The target was a phosphohistidine phosphatase from Arcobacter sp., with the sequence: MKKLYLLRHAKSSWEDSSLKDIDRPLNNRGKNQVKYMKEFVLKNNIKPDLILCSTSNRTKLTVNGIFDKKNCVFIDSLYHASSTEIMGIIKKVEKQIDSLMIIGHNPGLNEFAYGLINFENNIQTASLIEIDILIDDWKDFHKNDSKFVSYTNPPKKK

The starting design was a 64-residue minibinder: MKDPIFAKLLKRFYEIHRKRIINFLGGTEETDKKLKAQMIEIKDKMIDYAQKNGIDPEILDQLF

The predicted pose of the binder on its target:
Amino acid sequence: MKKLYLLRHAKSSWEDSSLKDIDRPLNNRGKNQVKYMKEFVLKNNIKPDLILCSTSNRTKLTVNGIFDKKNCVFIDSLYHASSTEIMGIIKKVEKQIDSLMIIGHNPGLNEFAYGLINFENNIQTASLIEIDILIDDWKDFHKNDSKFVSYTNPPKKK
Amino acid sequence: MKDPIFAKLLKRFYEIHRKRIINFLGGTEETDKKLKAQMIEIKDKMIDYAQKNGIDPEILDQLF
Repeated sequence: MKKLYLLRHAKSSWEDSSLKDIDRPLNNRGKNQVKYMKEFVLKNNIKPDLILCSTSNRTKLTVNGIFDKKNCVFIDSLYHASSTEIMGIIKKVEKQIDSLMIIGHNPGLNEFAYGLINFENNIQTASLIEIDILIDDWKDFHKNDSKFVSYTNPPKKK
Repeated sequence: MKDPIFAKLLKRFYEIHRKRIINFLGGTEETDKKLKAQMIEIKDKMIDYAQKNGIDPEILDQLF
């Protein structure tokens, strides 16, 4: 059995209009969301064996703020990845990885979660979806082996 | 949305989004690459327009 985590980046800043989208940092609410999720993953002993993260600044700041010690690979194709791209990336993960986290963007995360576990809600910033995958090897990953476990959304005012 | 230009861009964004959902259910990787390029183009236009015209950034946060 494998475990899959989906995490959307924390809330980003629109204050500097000279920045390209890929370079936008977190805003103050996003920094508070990161602080909350750091405490949440520590309390719940969430330690993914591998984190695959988009190369955008907002996803980098999210993962680096939540996890102090991590096995994280930054992947260019996760920037605005479709559900098909996400699927293809997951299928290349090595067999010995038992828990995997994907850190990315909407609408691709929404599409992927909907297709995988019929998750009908918009994935909020810094929100975490936990999914159990009934497989032994990521190369055999497909839609029909997935079970929704939980959705965690940081509070808006704390 | 009261801004007609942004509303048109948003409508086009949702049209592309719907096509990517349909393509995930039964389409191909090649078709998704084309839709991704269109979505990125519309996204960039929406961001540029919104920043120049004071569109509420919370709307952009819901999309990206």

The site spanned helices and loops of the target. The binder's first helix lay against target Pro107 and Glu111, its second ran past Glu85, His80, Asp21 and Ser17, and its third met Arg8, Lys11 and Trp14. All structures and effects were computed, not determined by experiment. Each trial mutated the best design so far, called the incumbent.

## Trial 1: Ile21Val

Judged against the incumbent, Ile21Val conferred no appreciable change in predicted binding. In the binder's first helix, isoleucine had packed against target Glu111, whereas valine, one carbon smaller, kept no stable contact. That packing apparently contributed little, and the starting design stayed.

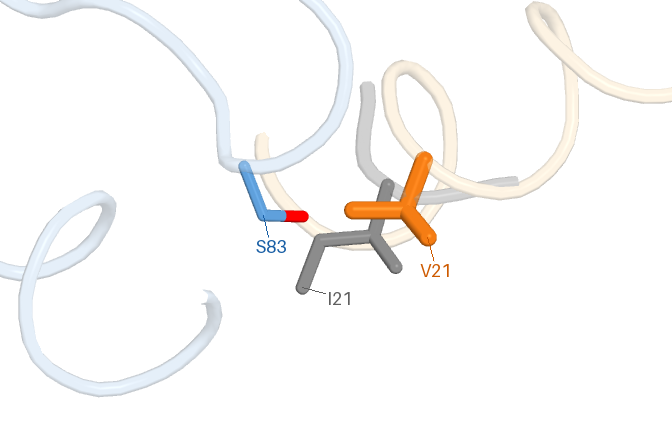
Ile21Val near target Ser83, with the old binder overlaid on the new pose, the old side chain gray, the new one orange and target residues blue. The close-ups each come from a single predicted structure, whose polar contacts are dashed; some don't hold up in repeat predictions, and the text doesn't count them.

## Trial 2: Gln62Arg

Predicted binding after Gln62Arg was essentially unchanged. Glutamine in the third helix only grazed target Arg8 and Asn122. Arginine also brushed Asn106, but its length and charge found no firm partner, and it was not kept.

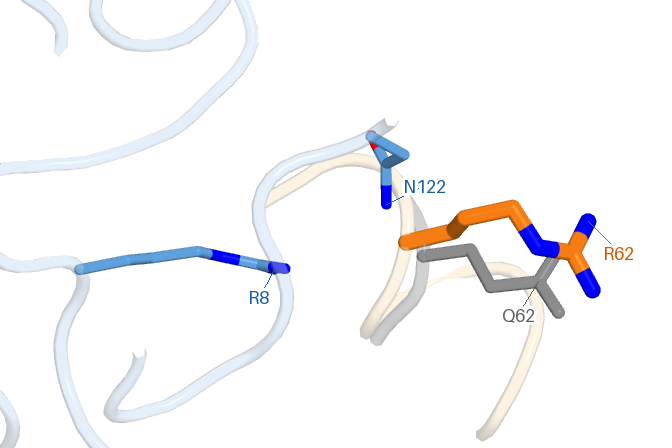
Gln62Arg beside target Arg8 and Asn122.

## Trial 3: Phe13Leu + Ile21Tyr

For Phe13Leu + Ile21Tyr, the model expected binding to hold. Leucine gave up the phenylalanine's contact with target Pro107, while tyrosine lay against target Glu111 as isoleucine had. Binder Met39 gained target His80, and binder His17 stopped packing against Glu111. Gains and losses may have cancelled; neither mutation was retained.

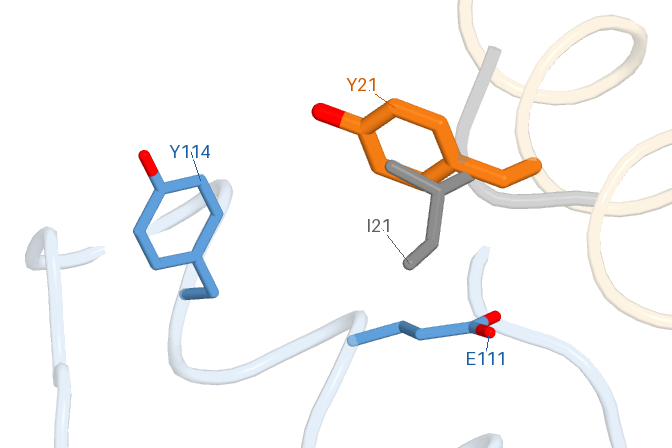
Ile21Tyr with target Glu111 and Tyr114.

## Trial 4: Leu9Met + Ile21Leu

Relative to the incumbent, Leu9Met + Ile21Leu made a far better predicted binder. Position 9 had no lasting target contact before or after. Leu21 kept target Glu111 and also reached Tyr114. Nearby, binder Arg20 formed a salt bridge with Glu111 and binder Phe24 met target Met87, although a few contacts elsewhere lapsed.

Leucine branches farther from the backbone than isoleucine and suits helices well, so it may have seated the first helix better. Neither mutation was tested alone, however, and both were carried forward.

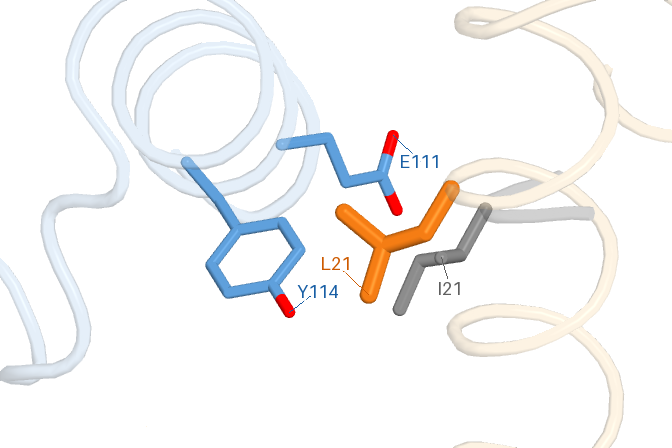
Ile21Leu with target Glu111 and Tyr114.

## Trial 5: Asp61Phe

Asp61Phe conferred greatly diminished predicted binding. Binder Asp61, in the third helix, had formed a backbone hydrogen bond to target Arg8, a salt bridge with Lys11 and a hydrogen bond to Trp14. The mutant could not be placed reliably and was dropped. A bulky ring with no polar group probably fitted this niche poorly.

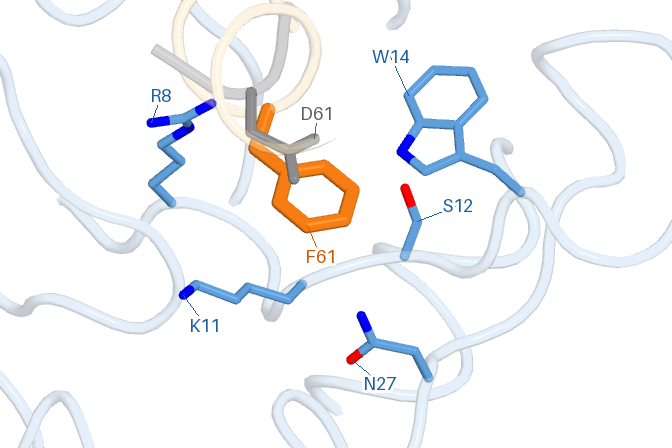
Asp61Phe among target Arg8, Lys11, Ser12, Trp14 and Asn27.

## Trial 6: Gln51Asn

Binding after Gln51Asn was predicted to be much reduced. Both amides rested against target Ser17 from the second helix, so the contacts did not explain the loss. Glutamine stayed.

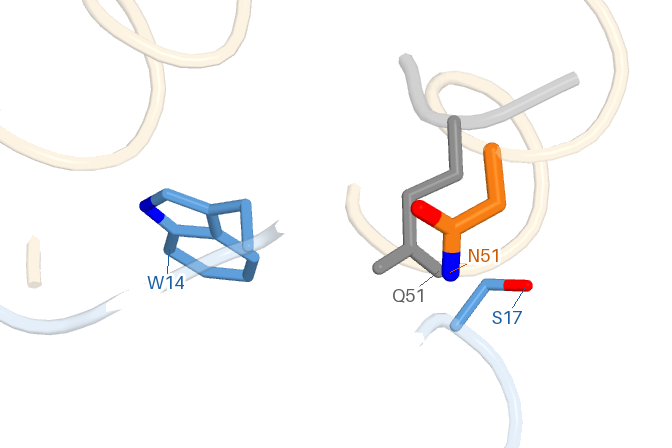
Gln51Asn near target Trp14 and Ser17.

## Trial 7: Leu21Phe

For Leu21Phe, the model expected binding to fall steeply. Leucine had packed against target Glu111 and Tyr114, but phenylalanine merely skimmed Ser83 and Glu111. Binder Arg20 switched its salt bridge from target Glu111 to Glu85, and binder Phe24 lost target Phe112. The rigid ring seemed unable to reproduce leucine's fit, and it was rejected.

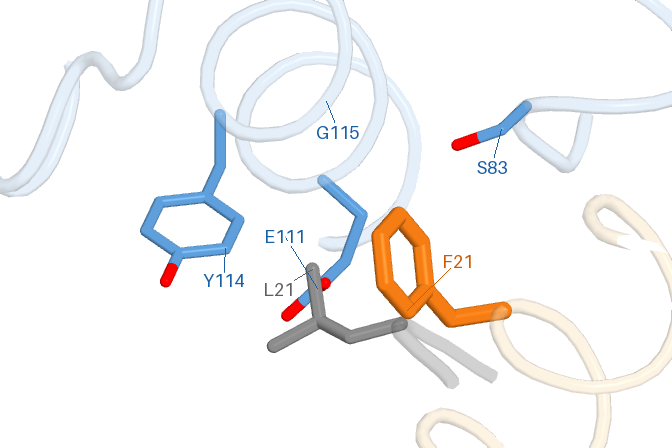
Leu21Phe among target Ser83, Glu111, Tyr114 and Gly115.

## Trial 8: Ile47Tyr

Ile47Tyr made a far poorer predicted binder than the incumbent. Isoleucine in the second helix had offered a compact hydrophobic surface to target Trp14. With tyrosine, the model found no convincing arrangement of the complex, perhaps for lack of room. Isoleucine remained.

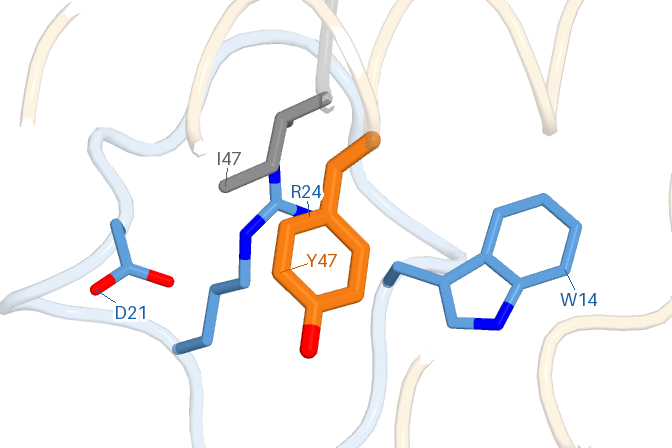
Ile47Tyr near target Trp14, Asp21 and Arg24.

## Trial 9: Phe24Tyr + Glu29Gln

Judged against the incumbent, Phe24Tyr + Glu29Gln sharply diminished predicted binding. Binder Phe24 had nestled among target Ser83, Thr84, Met87, Phe112, Gly115 and Lys143; tyrosine kept only Ser83 and Thr84. Binder position 29 lost a faint contact with Thr84, and binder Arg20 lost its bridge to target Glu111. The added hydroxyl may have been hard to bury in a partly hydrophobic pocket, though the mutations were not separated. Both were discarded.

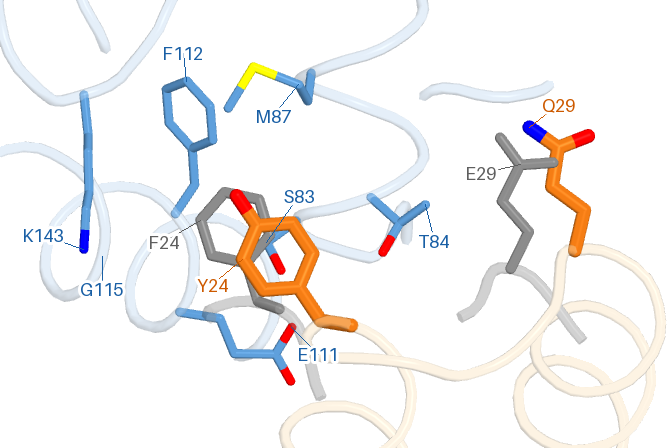
Phe24Tyr + Glu29Gln with target Ser83, Thr84, Met87, Glu111, Phe112, Gly115 and Lys143.

## Trial 10: Asp61Ser

Predicted binding after Asp61Ser was improved. Serine preserved the backbone hydrogen bond to target Arg8 and the hydrogen bond to Trp14, but gave up the salt bridge with Lys11. Lost contacts alone could not explain a gain. One possibility was that a small hydroxyl satisfied Trp14 without the cost of stripping water from a carboxylate. This design became the incumbent.

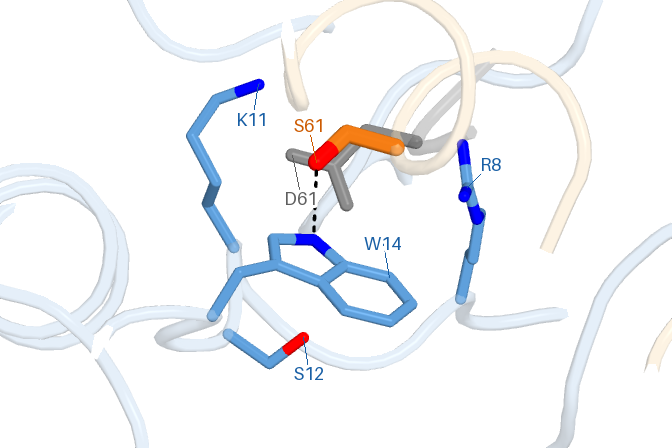
Asp61Ser among target Arg8, Lys11, Ser12 and Trp14.

## Trial 11: Gln51Val

For Gln51Val, the model expected binding to drop heavily. Valine still touched target Ser17, yet the first helix changed its contacts: binder Arg20 left target Glu111 for Glu85, and binder Leu21 lost target Tyr114. Both valine and asparagine are shorter than glutamine and less suited to helices, so the cause may have been the binder's own shape. Valine was not kept.

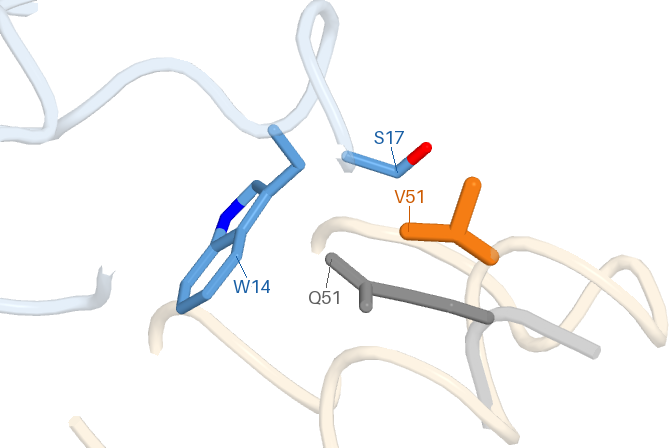
Gln51Val near target Trp14 and Ser17.

## Trial 12: Gln51Leu + Gln62Trp

Relative to the incumbent, Gln51Leu + Gln62Trp gave a much poorer predicted binder. Leu51 lost target Ser17 and only grazed Trp14. Binder Gln62 had by now acquired side-chain hydrogen bonds to target Asn122 and Gln124; tryptophan replaced these with packing, keeping only the backbone bond to Asn122. Either mutation could have been responsible, and both were dropped.

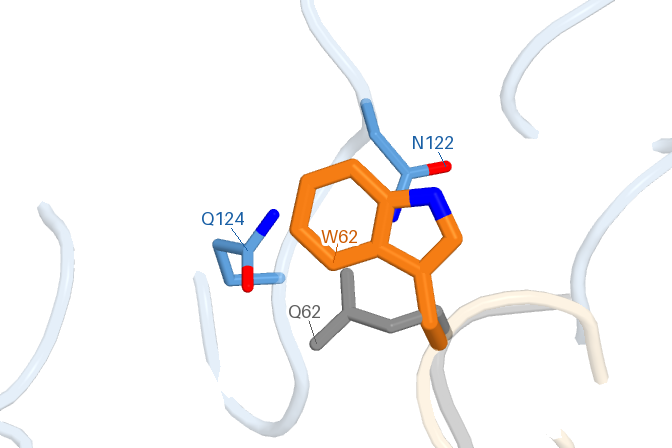
Gln62Trp with target Asn122 and Gln124.

## Trial 13: Leu25Pro + Leu63Ile

Leu25Pro + Leu63Ile conferred greatly diminished predicted binding. Binder position 25 lost a light touch on target Gly115, while position 63 stayed marginal near target Asn106 and Pro107. Binder Arg20 and Leu21 again lost target Glu111 and Tyr114, respectively. Proline lacks a backbone hydrogen-bond donor and may have distorted the first helix, though it was not tested alone. The incumbent stood.

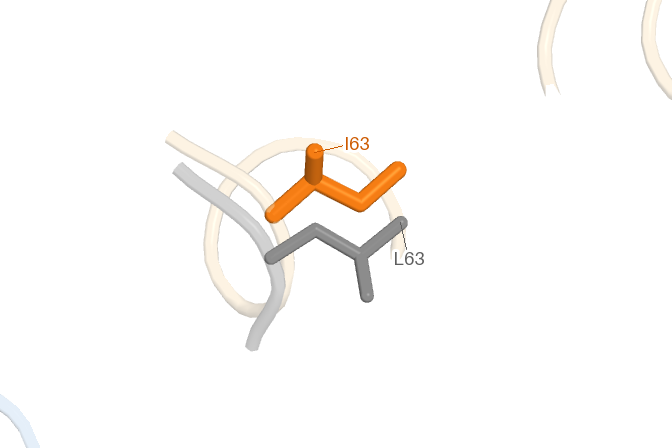
Leu63Ile, with no target residue close enough to be drawn.

## Trial 14: Lys43Asn + Gln62His

Binding after Lys43Asn + Gln62His was computed to be much reduced. In the second helix, Asn43 hydrogen-bonded to target His80 but forfeited lysine's salt bridge with target Asp21. His62 lost the hydrogen bonds to target Asn122 and Gln124, and the same first-helix contacts slipped once more. Losing polar anchors at two sites plausibly loosened the whole interface, and the pair was rejected.

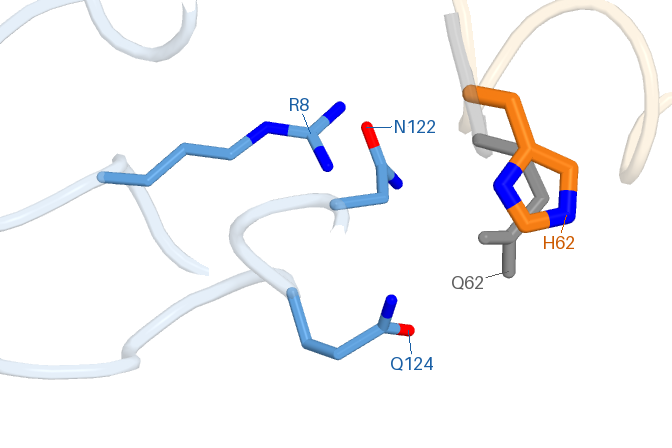
Gln62His near target Arg8, Asn122 and Gln124.

## Trial 15: Asp44Tyr

For Asp44Tyr, the model expected binding to rise. Aspartate in the second helix had made no persistent target contact. Tyrosine packed against target Asp21 and His80 and hydrogen-bonded to Tyr79, while neighboring binder Lys43 gained a hydrogen bond to His80. A long ring with a polar tip apparently suited this mixed surface, and removing a negative charge near Asp21 may also have helped. The mutation was carried forward.

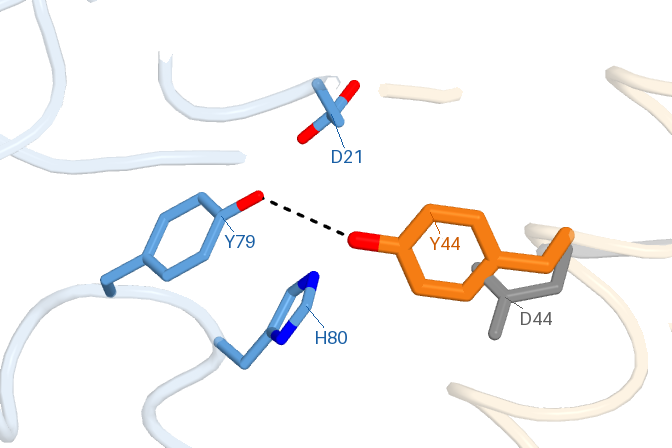
Asp44Tyr with target Asp21, Tyr79 and His80.

## Trial 16: Asp32Tyr

Asp32Tyr made a far poorer predicted binder than the incumbent. Aspartate in the second helix had hydrogen-bonded to target Ser82 and Thr84, despite the like charge of nearby Glu85. Tyrosine packed against all three and bonded to Glu85, but lost both original hydrogen bonds. Those bonds seemed to matter more than relieving the repulsion, and aspartate stayed.

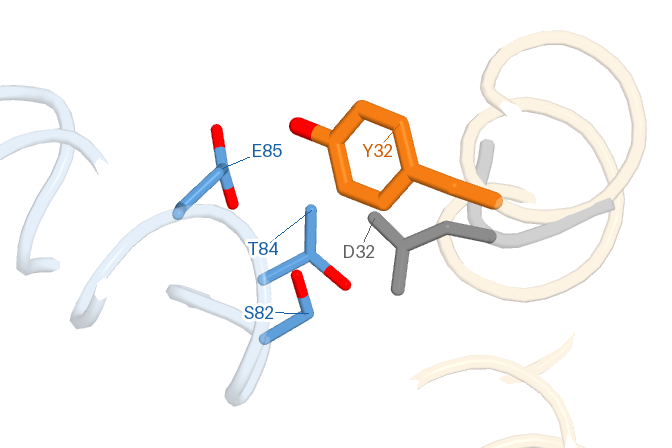
Asp32Tyr with target Ser82, Thr84 and Glu85.

## Trial 17: Lys43Ile

Judged against the incumbent, Lys43Ile greatly diminished predicted binding. Lysine had paired with target Asp21 and hydrogen-bonded to His80, albeit close to the positive target Arg58. Isoleucine could form neither bond, and binder Tyr44 lost its packing against both partners. This single mutation, which was discarded, suggested that the position needed lysine's reach and charge.

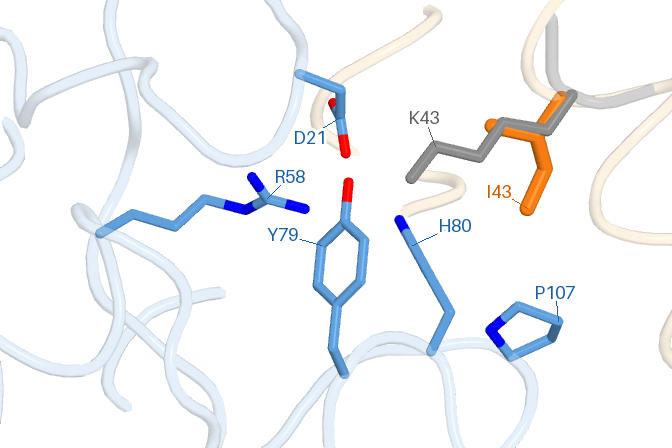
Lys43Ile among target Asp21, Arg58, Tyr79, His80 and Pro107.

## Trial 18: Asp32Glu + Phe64Leu

Predicted binding after Asp32Glu + Phe64Leu was severely reduced. Binder Asp32 had bonded to target Ser82 and Thr84, while the terminal Phe64 had lain against target Pro107 with its backbone bonded to His9. The mutant had no trustworthy placement, so the effects of a longer acid and a missing ring could not be told apart. Neither was kept.

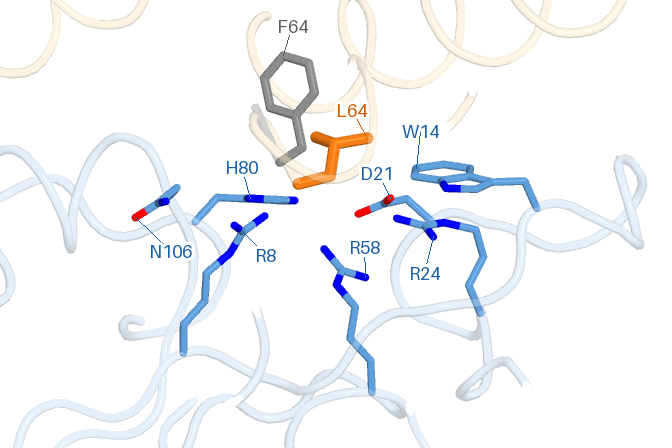
Phe64Leu among target Arg8, Trp14, Asp21, Arg24, Arg58, His80 and Asn106.

## Trial 19: Lys36Asn + Ser61Asp

For Lys36Asn + Ser61Asp, the model expected binding to hold about level. Asn36 traded lysine's packing and its salt bridge with target Glu85 for hydrogen bonds to Glu85 and the backbone of target His80. Asp61 restored the bridge to target Lys11. Because serine had earlier outperformed aspartate, Asn36 may have offset a loss, but it was never tested alone. The incumbent was retained.

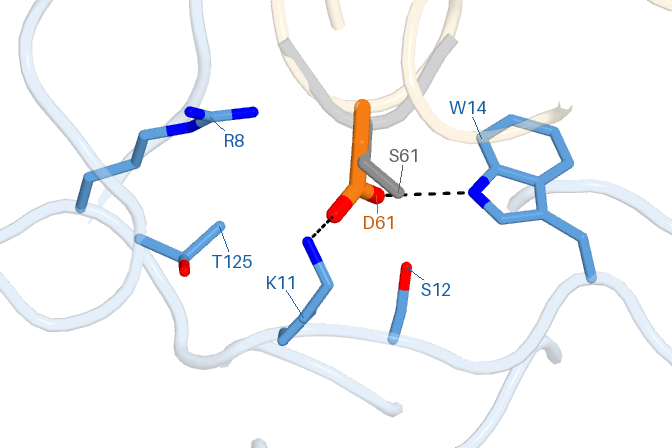
Ser61Asp among target Arg8, Lys11, Ser12, Trp14 and Thr125.

## What the target favored

The best design carried Leu9Met + Ile21Leu + Asp44Tyr + Asp61Ser and was predicted to bind far better than the start, with a confidently modelled interface: MKDPIFAKMLKRFYEIHRKRLINFLGGTEETDKKLKAQMIEIKYKMIDYAQKNGIDPEILSQLF

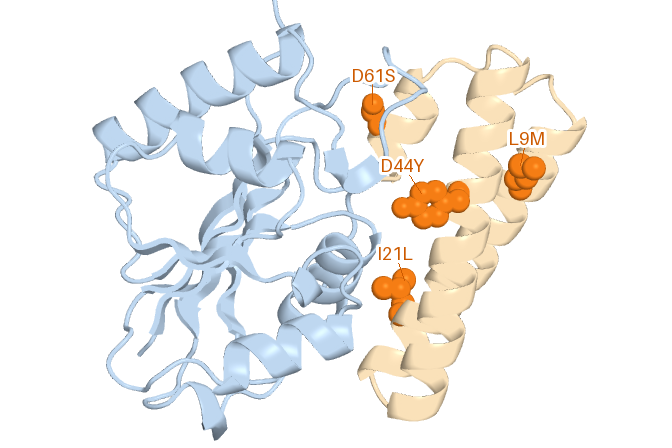
The final complex, with the target pale blue, the binder pale orange and side chains differing from the start as orange spheres.

In the binder's first helix, the predictions favored leucine at 21 against target Glu111 and Tyr114, and phenylalanine at 24 in the pocket by Met87 and Phe112. Binder Arg20 was best paired with target Glu111, a bridge that several poorer variants lost.

In the second helix, they favored aspartate at 32 for target Ser82 and Thr84, lysine at 43 for target Asp21, tyrosine at 44 for target Tyr79 and His80, and compact isoleucine at 47 against target Trp14. Glutamine was preferred at 51, for reasons the contacts left unclear. In the third helix, they favored a small polar residue at 61, with serine ahead of aspartate, and designs that kept Gln62 bonded to target Asn122.

The predictions disfavored aromatic rings in place of binder Leu21, Asp32, Ile47 or Asp61, removal of the Lys43 charge, and probably proline in the first helix. Added bulk paid off at position 44, where it made new contacts while leaving the existing polar anchors in place.